The target is succinate dehydrogenase assembly factor 2, mitochondrial, from Rhabditida.

Target sequence: MTFSSPATSTAAVEDLDMMRARLLYQSKKRGILENDILIGAFAERNLSKMNQEQLESYDKLINGEHMEWDLFYFMSGKKEPPADVANSSAFKLIKAFVDERQFAKK

Starting binder sequence: SREEYLAEIQEIVDSRRPLLVEKRRAGELSDNLLDLIIELRQAHAAEELRRRFPGVSEEEARRIAVEAFEELAAELRAIPQ

Backbone model:
């Protein structure tokens, strides 16, 4: 059936290059200084290495319902993340990035 | 020179300084959060220093960035909570 053709799939799915560019921009424009730096640095170093599932997880995390300061508190370990954040594959990558101080690595 | 490097990144050290002071005074930045923020800014400053002075090693850039933030970090730490 032609209605379920690639054109319909293309219209419903953002291509990965477009998704990475959008997420990079959104990562650097958080509205609080702490997240501009932390999430921006993570994105700059990691978005090119993330697969589609991880990018979708990241999108839900940074563009979801959580307040910016709560995200910073989850990433820094100040506050215990709720299950949806804790189980996010992208959050696990960000938590490791922060815990290992990867933003300061050579 | 070291002095030229410190001068070049001073604008980065001073960037959004009033915001950090405000949040620290409001009790919104614990010592641990403050340390993380300073470390993030130091890494950013070191990268910028290497971009502006390509001959600077990664280790020297990091050392200069750490030094550049010493006074700010101490000032913010001294703010009563």
């Amino acid at each position: 059936m032609t209605f379920s053709s690639p054109a319909t799939s293309t219209a419903a799915v953002e291509d990965l290059d477009m998704m990475r560019a959008r997420l990079l921009y959104q990562s650097k424009k958080r509205g609080i200084l702490e997240n501009d730096i932390l999430i921006g640095a993570f994105a700059e170093r990691n978005l090119s290495k993330m697969n589609q599932e991880q990018l979708e997880s990241y999108d839900k995390l940074i563009n979801g319902e959580h307040m910016e300061w709560d995200l910073f508190y989850f990433m820094s370990g100040k506050k215990e993340p709720p299950a949806d954040v804790a189980n996010s594959s992208a959050f696990k990558l960000i938590k490791a990035f922060v815990d290992e101080r990867q933003f300061a690595k050579k | 020179s070291r002095e030229e490097y410190l001068a070049e990144i001073q604008e980065i050290v001073d960037s959004r300084r009033p915001l950090l002071v405000e949040k620290r005074r409001a009790g919104e930045l614990s010592d641990n959060l403050l340390d993380l923020i300073i470390e993030l800014r130091q890494a950013h400053a070191a990268e910028e220093l290497r971009r502006r002075f390509p001959g600077v090693s990664e280790e020297e850039a990091r050392r200069i960035a750490v030094e550049a933030f010493e006074e700010l970090a101490a000032e913010l730490r001294a703010i009563p909570q």

All structures and binding effects described here are computed, and none is measured.

## Trial 1: P18D and V66R

P18D and V66R together render the binder more potent in the prediction, and this variant becomes the baseline. Neither position, in helices 2 and 4 respectively, touches the target steadily before or after, so contacts do not explain the gain. Removing a helical proline may steady the fold, but the two effects cannot be separated.

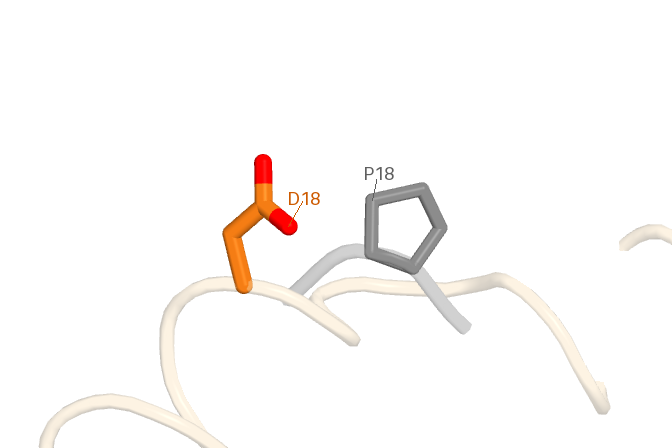
P18D, with no target residue close enough to draw; close-ups show the old side chain in gray, the new in orange and target residues in blue. Each close-up shows one of several predicted models, with close polar atoms joined by dashes; only those that persist from model to model count as bonds in the text.

## Trial 2: L36A and F53Y

Carrying L36A and F53Y, the binder is predicted to be much weaker than the baseline, which stays. In helix 3, L36 nestles against the target's F72, S76, V98, R101 and F103, while loop residue F53 has no lasting contact. The variant cannot be placed reliably on the target. Alanine's failure to fill that largely hydrophobic site is the likelier cause, though it is not isolated.

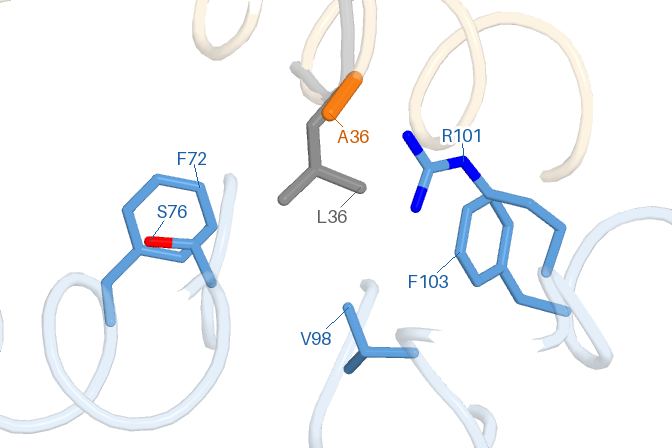
L36A, overlaid on the earlier pose, with target F72, S76, V98, R101 and F103.

## Trial 3: L36E

Swap in L36E and the binder ends up far weaker in the model, with no dependable binding position. Glutamate might pair with the target's R101, but it also brings a charge against F72, V98 and F103. The cost of shedding water there probably outweighs any attraction, and leucine stays.

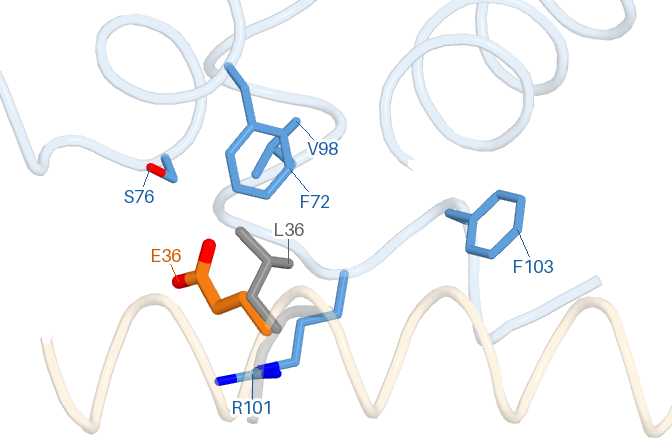
L36E with target F72, S76, V98, R101 and F103.

## Trial 4: E28I and E39R

E28I and E39R render the binder much less potent by prediction, and both are dropped. Loop residue E28 only grazes the target's Y73 and K78. E39, in helix 3, lies against target R101 and F103 and forms a salt bridge with R101. Arginine would turn that attraction into repulsion, which may be why no clear binding arrangement emerges, although E28I could contribute.

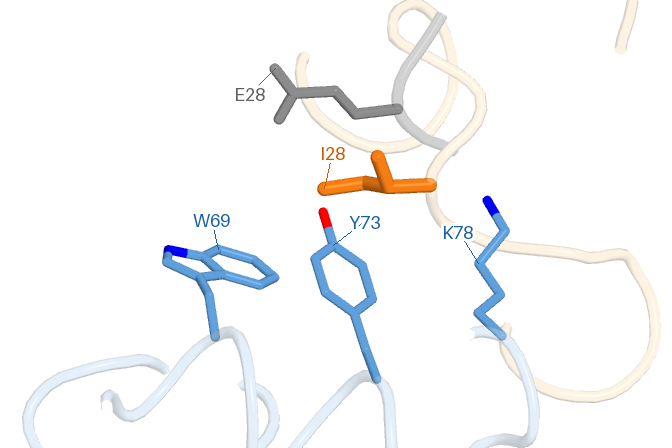
E28I with target W69, Y73 and K78.

## Trial 5: I37V

Carrying I37V, the binder is expected to be far weaker than the baseline, and its placement becomes uncertain. The binder's I37, in helix 3, rests on the target's E34 and F72. Valine is similar but one carbon smaller, so the result suggests a snug fit that needs isoleucine's full reach. I37 is retained.

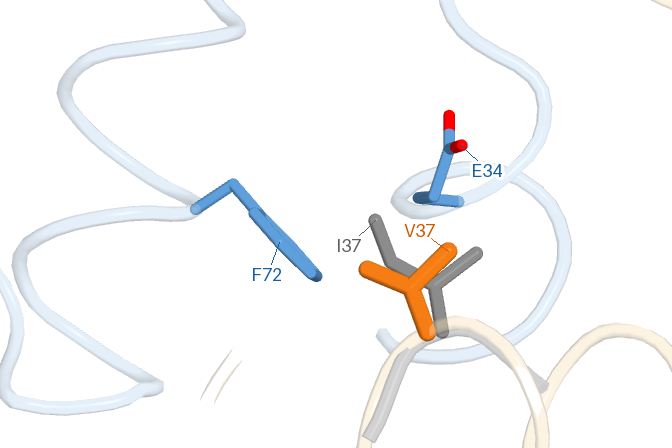
I37V with target E34 and F72.

## Trial 6: E39Y

Swap in E39Y and the predicted binding ends up much weaker, so the baseline holds. Tyrosine could in principle stack on the target's R101 or F103, but the model finds no convincing complex. Like arginine, it lacks the negative charge for the bridge to R101, which points to that pairing as important.

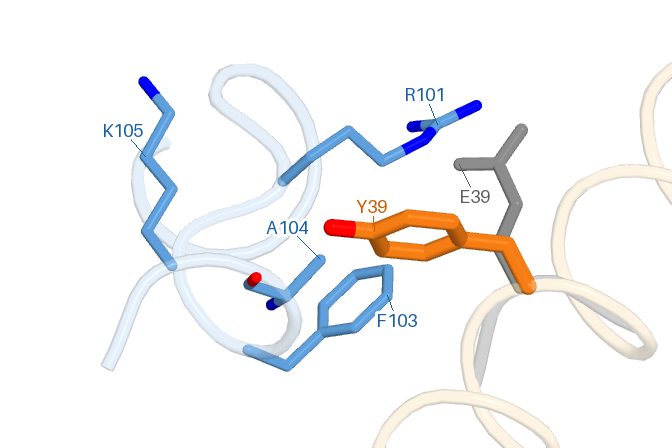
E39Y, overlaid on the earlier pose, with target R101, F103, A104 and K105.

## Trial 7: L33R

L33R renders the binder far less potent in the calculation and is discarded. The binder's L33, early in helix 3, sits against the target's F72, Y73 and K78. With arginine, the binding position is unresolved. A long, charged side chain probably fits poorly where compact leucine meets two rings and a lysine.

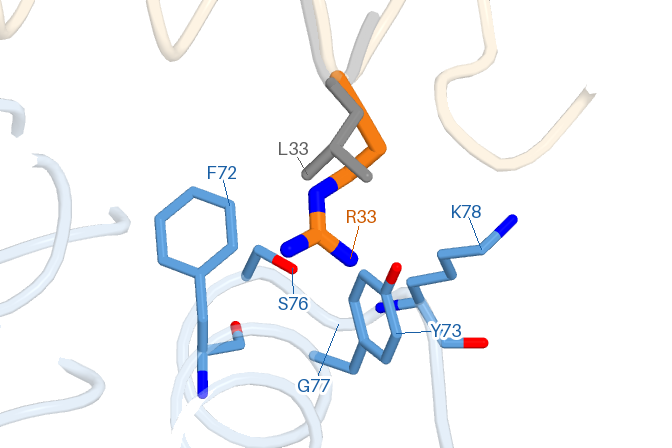
L33R, overlaid on the earlier pose, with target F72, Y73, S76, G77 and K78.

## Trial 8: L20F

Carrying L20F, the binder is predicted to bind about as well as the baseline, which is kept. In helix 2, leucine just brushes the target's E34, whereas phenylalanine leans on target W69. The binder's R16 trades a hydrogen bond to the backbone of target G31 for a salt bridge with E34. The binder's G27 backbone also bonds to target K78, and its L40 reaches E34. Evidently, added contacts need not add up to a gain.

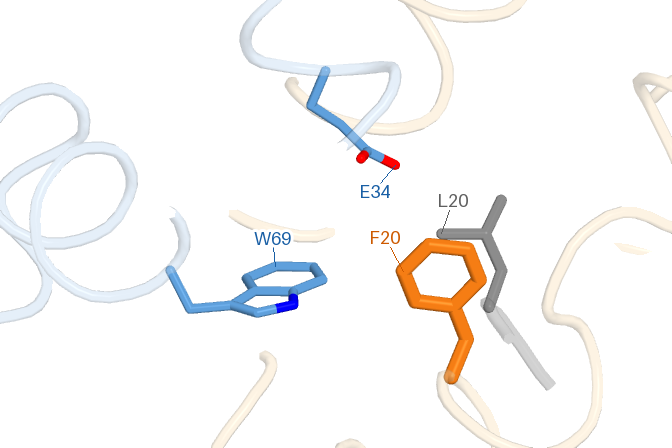
L20F with target E34 and W69.

## Trial 9: L33F

Swap in L33F and the binder ends up much weaker in the model, without a settled position, so leucine remains. Phenylalanine preserves the hydrophobic character facing the target's F72, Y73 and K78. Since it fares poorly just as arginine does, size and shape appear to matter here.

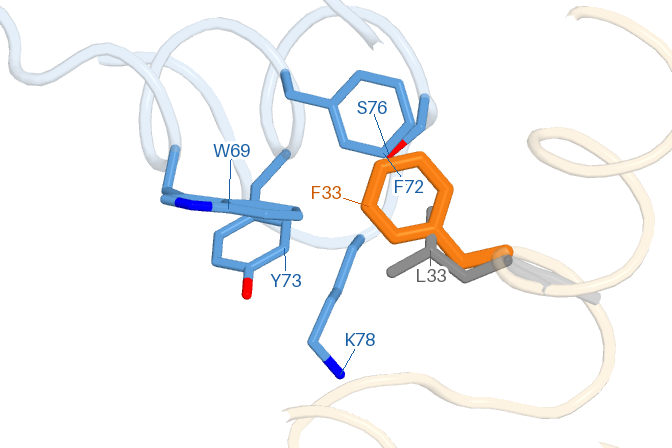
L33F, overlaid on the earlier pose, with target W69, F72, Y73, S76 and K78.

## Trial 10: H44Y

H44Y renders the binder more potent by prediction and joins the baseline. Both histidine and tyrosine at this helix 3 position lie against the target's I37. The partner is unchanged, but the larger, less polar ring may cover that hydrophobic side chain better.

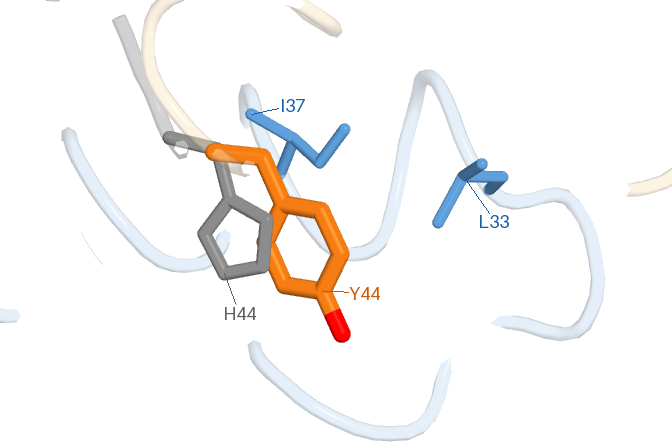
H44Y with target L33 and I37.

## Trial 11: L36A and E39F

Carrying L36A and E39F, the binder is expected to be far weaker than the baseline, and neither is adopted. No trustworthy complex is found. Alanine gives up leucine's bulk against the target's F72, V98 and F103, while phenylalanine cannot form the salt bridge to target R101. Either loss might suffice.

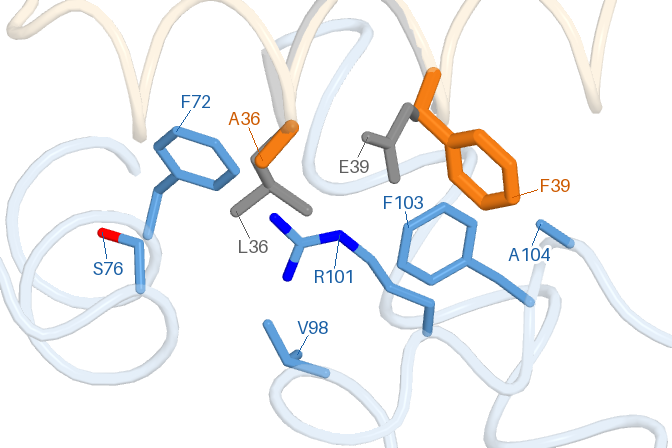
L36A and E39F, overlaid on the earlier pose, with target F72, S76, V98, R101, F103 and A104.

## Trial 12: L33Y

Swap in L33Y and computed binding ends up much weaker, again without a reliable placement, so the baseline stands. Arginine, phenylalanine and tyrosine differ in chemistry, but all are larger than leucine. Limited room beside the target's F72, Y73 and K78 would explain all three results.

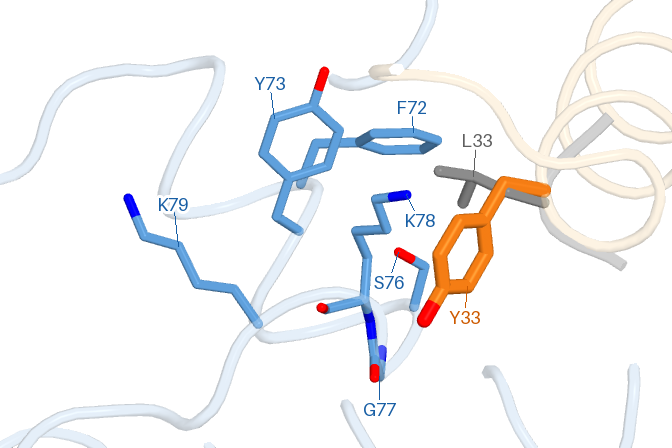
L33Y with target F72, Y73, S76, G77, K78 and K79.

## Trial 13: N32E and L36N

N32E and L36N render the binder far less potent in the prediction and are set aside. N32, in helix 3, has no persistent target contact, so suspicion falls on L36N for the ill-defined complex. Asparagine is near leucine in size, but its polar amide is probably a poor partner for the target's F72, V98 and F103.

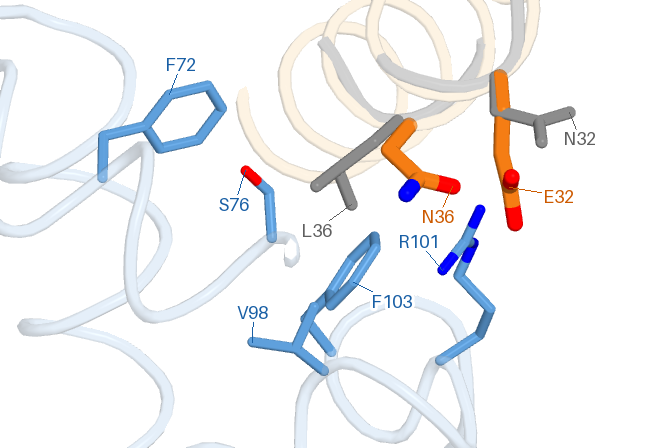
L36N and N32E, overlaid on the earlier pose, with target F72, S76, V98, R101 and F103.

## Trial 14: S30D

Carrying S30D, the binder is predicted to be stronger than the baseline and replaces it. Serine, in the loop before helix 3, makes no regular contact, whereas aspartate forms a salt bridge with the target's K78. That charge pair seems to more than repay the loss of a backbone hydrogen bond from the binder's E28 to the same lysine.

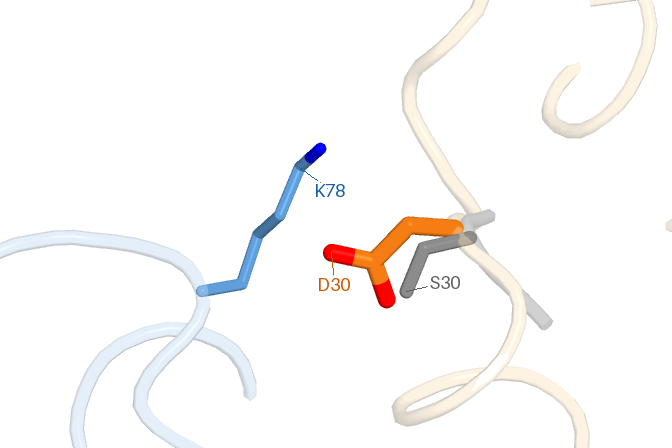
S30D with target K78.

## Trial 15: E28T and L40Y

Swap in E28T and L40Y and the binder ends up far weaker in the model, so neither is kept. In the baseline, E28 hydrogen-bonds to the target's Y73, and L40, in helix 3, fits among target I37, L38, F72 and F103. The variant's position is uncertain. Tyrosine may crowd that hydrophobic cluster, and threonine may fall short of Y73.

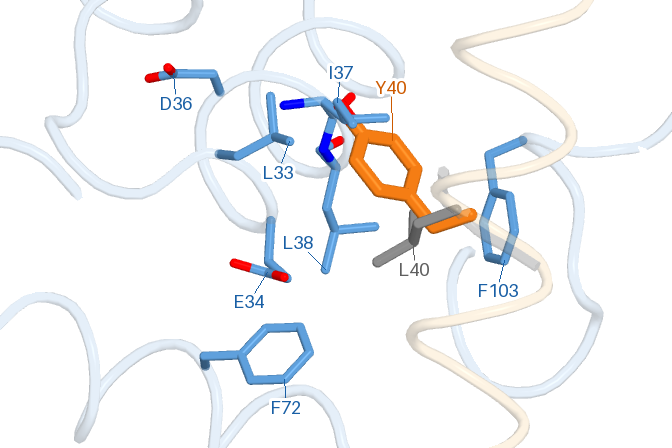
L40Y, overlaid on the earlier pose, with target L33, E34, D36, I37, L38, F72 and F103.

## Trial 16: R41I

R41I renders the binder much less potent by prediction, and arginine stays. Isoleucine preserves this helix 3 position's contact with the target's L33 but loses the salt bridge to target E34. The binder's R16 picks up both partners, and its I37 reaches target W69, yet its L36 loses target S76, V98 and R101. R41 may therefore help hold the whole helix in place.

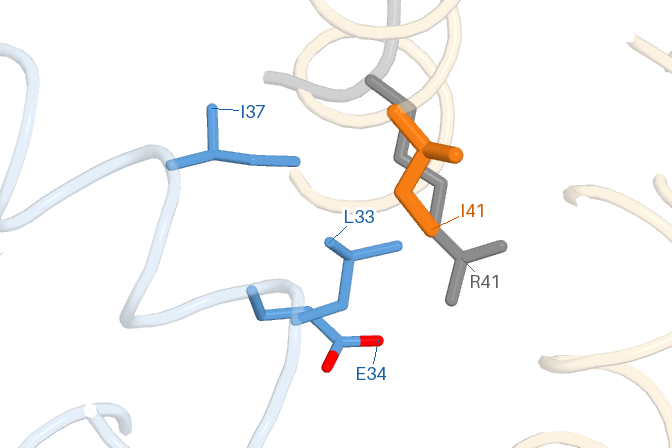
R41I with target L33, E34 and I37.

## Trial 17: L36Y and L40I

Carrying L36Y and L40I, the binder is expected to be weaker than the baseline, which remains. Y36 keeps the target's F72, S76 and R101 but loses V98 and F103, and the binder's E39 also leaves F103. I40 retains all of leucine's partners and adds target E34, while the binder's R16 gains a salt bridge to target D36. Poorer packing around tyrosine is a plausible cause, though neither mutation is tested alone.

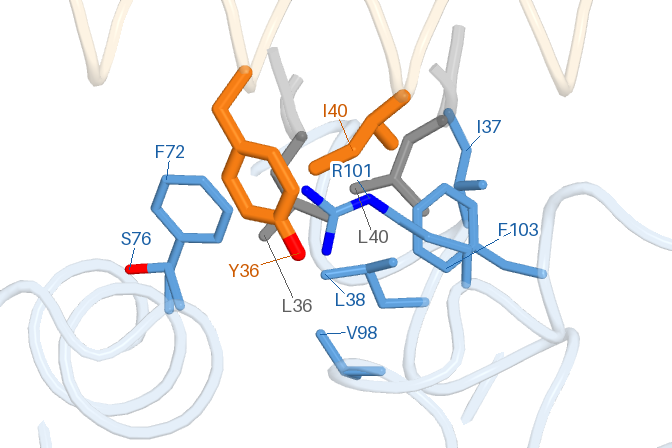
L36Y and L40I with target I37, L38, F72, S76, V98, R101 and F103.

## Trial 18: A7R and E48V

Swap in A7R and E48V and the binder ends up stronger in the prediction, so both enter the baseline. Neither position, in helices 1 and 3 respectively, contacts the target consistently before or after. The one new interaction brings the binder's E47 near the target's like-charged E44, so contacts leave the gain unexplained.

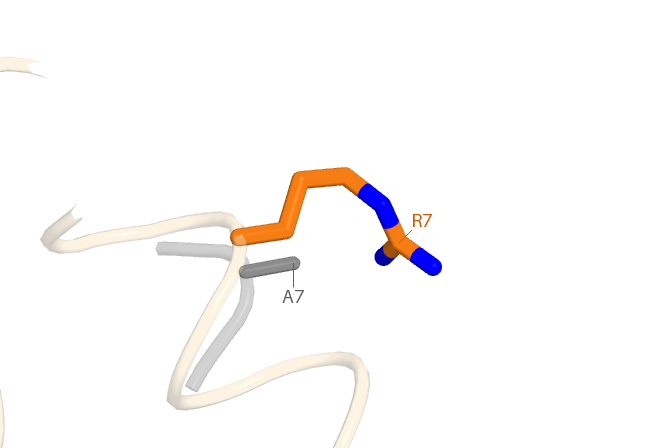
A7R, with no target residue near enough to draw.

## What the predictions favor

The best design carries A7R, P18D, S30D, H44Y, E48V and V66R. It is predicted to bind far better than the start, with a confidently modelled interface.

Final binder sequence: SREEYLREIQEIVDSRRDLLVEKRRAGELDDNLLDLIIELRQAYAAEVLRRRFPGVSEEEARRIAREAFEELAAELRAIPQ

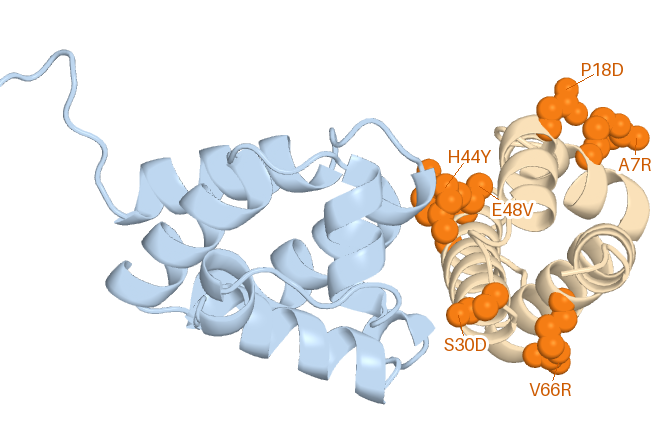
The final complex, with the target pale blue, the binder pale orange and side chains that differ from the start as orange spheres.

The predictions favor a closely fitted aliphatic face on helix 3. The binder's L33 meets target F72 and Y73, its L36 meets F72, V98 and F103, its I37 meets E34 and F72, and its L40 meets I37, L38, F72 and F103. Beside this core, tyrosine at binder position 44 suits target I37, and the binder's L19 and K23 rest on target W69.

Around that face, they favor complementary charges: binder D30 for target K78, binder E39 for target R101 and binder R41 for target E34. Changes away from the interface can also help, for reasons the contacts do not reveal.

They argue against enlarging binder position 33, shortening 37, making 36 small or polar, and removing the charge at 39 or 41. Tyrosine at 36 or 40 also looks unfavorable, though each is seen only alongside another mutation.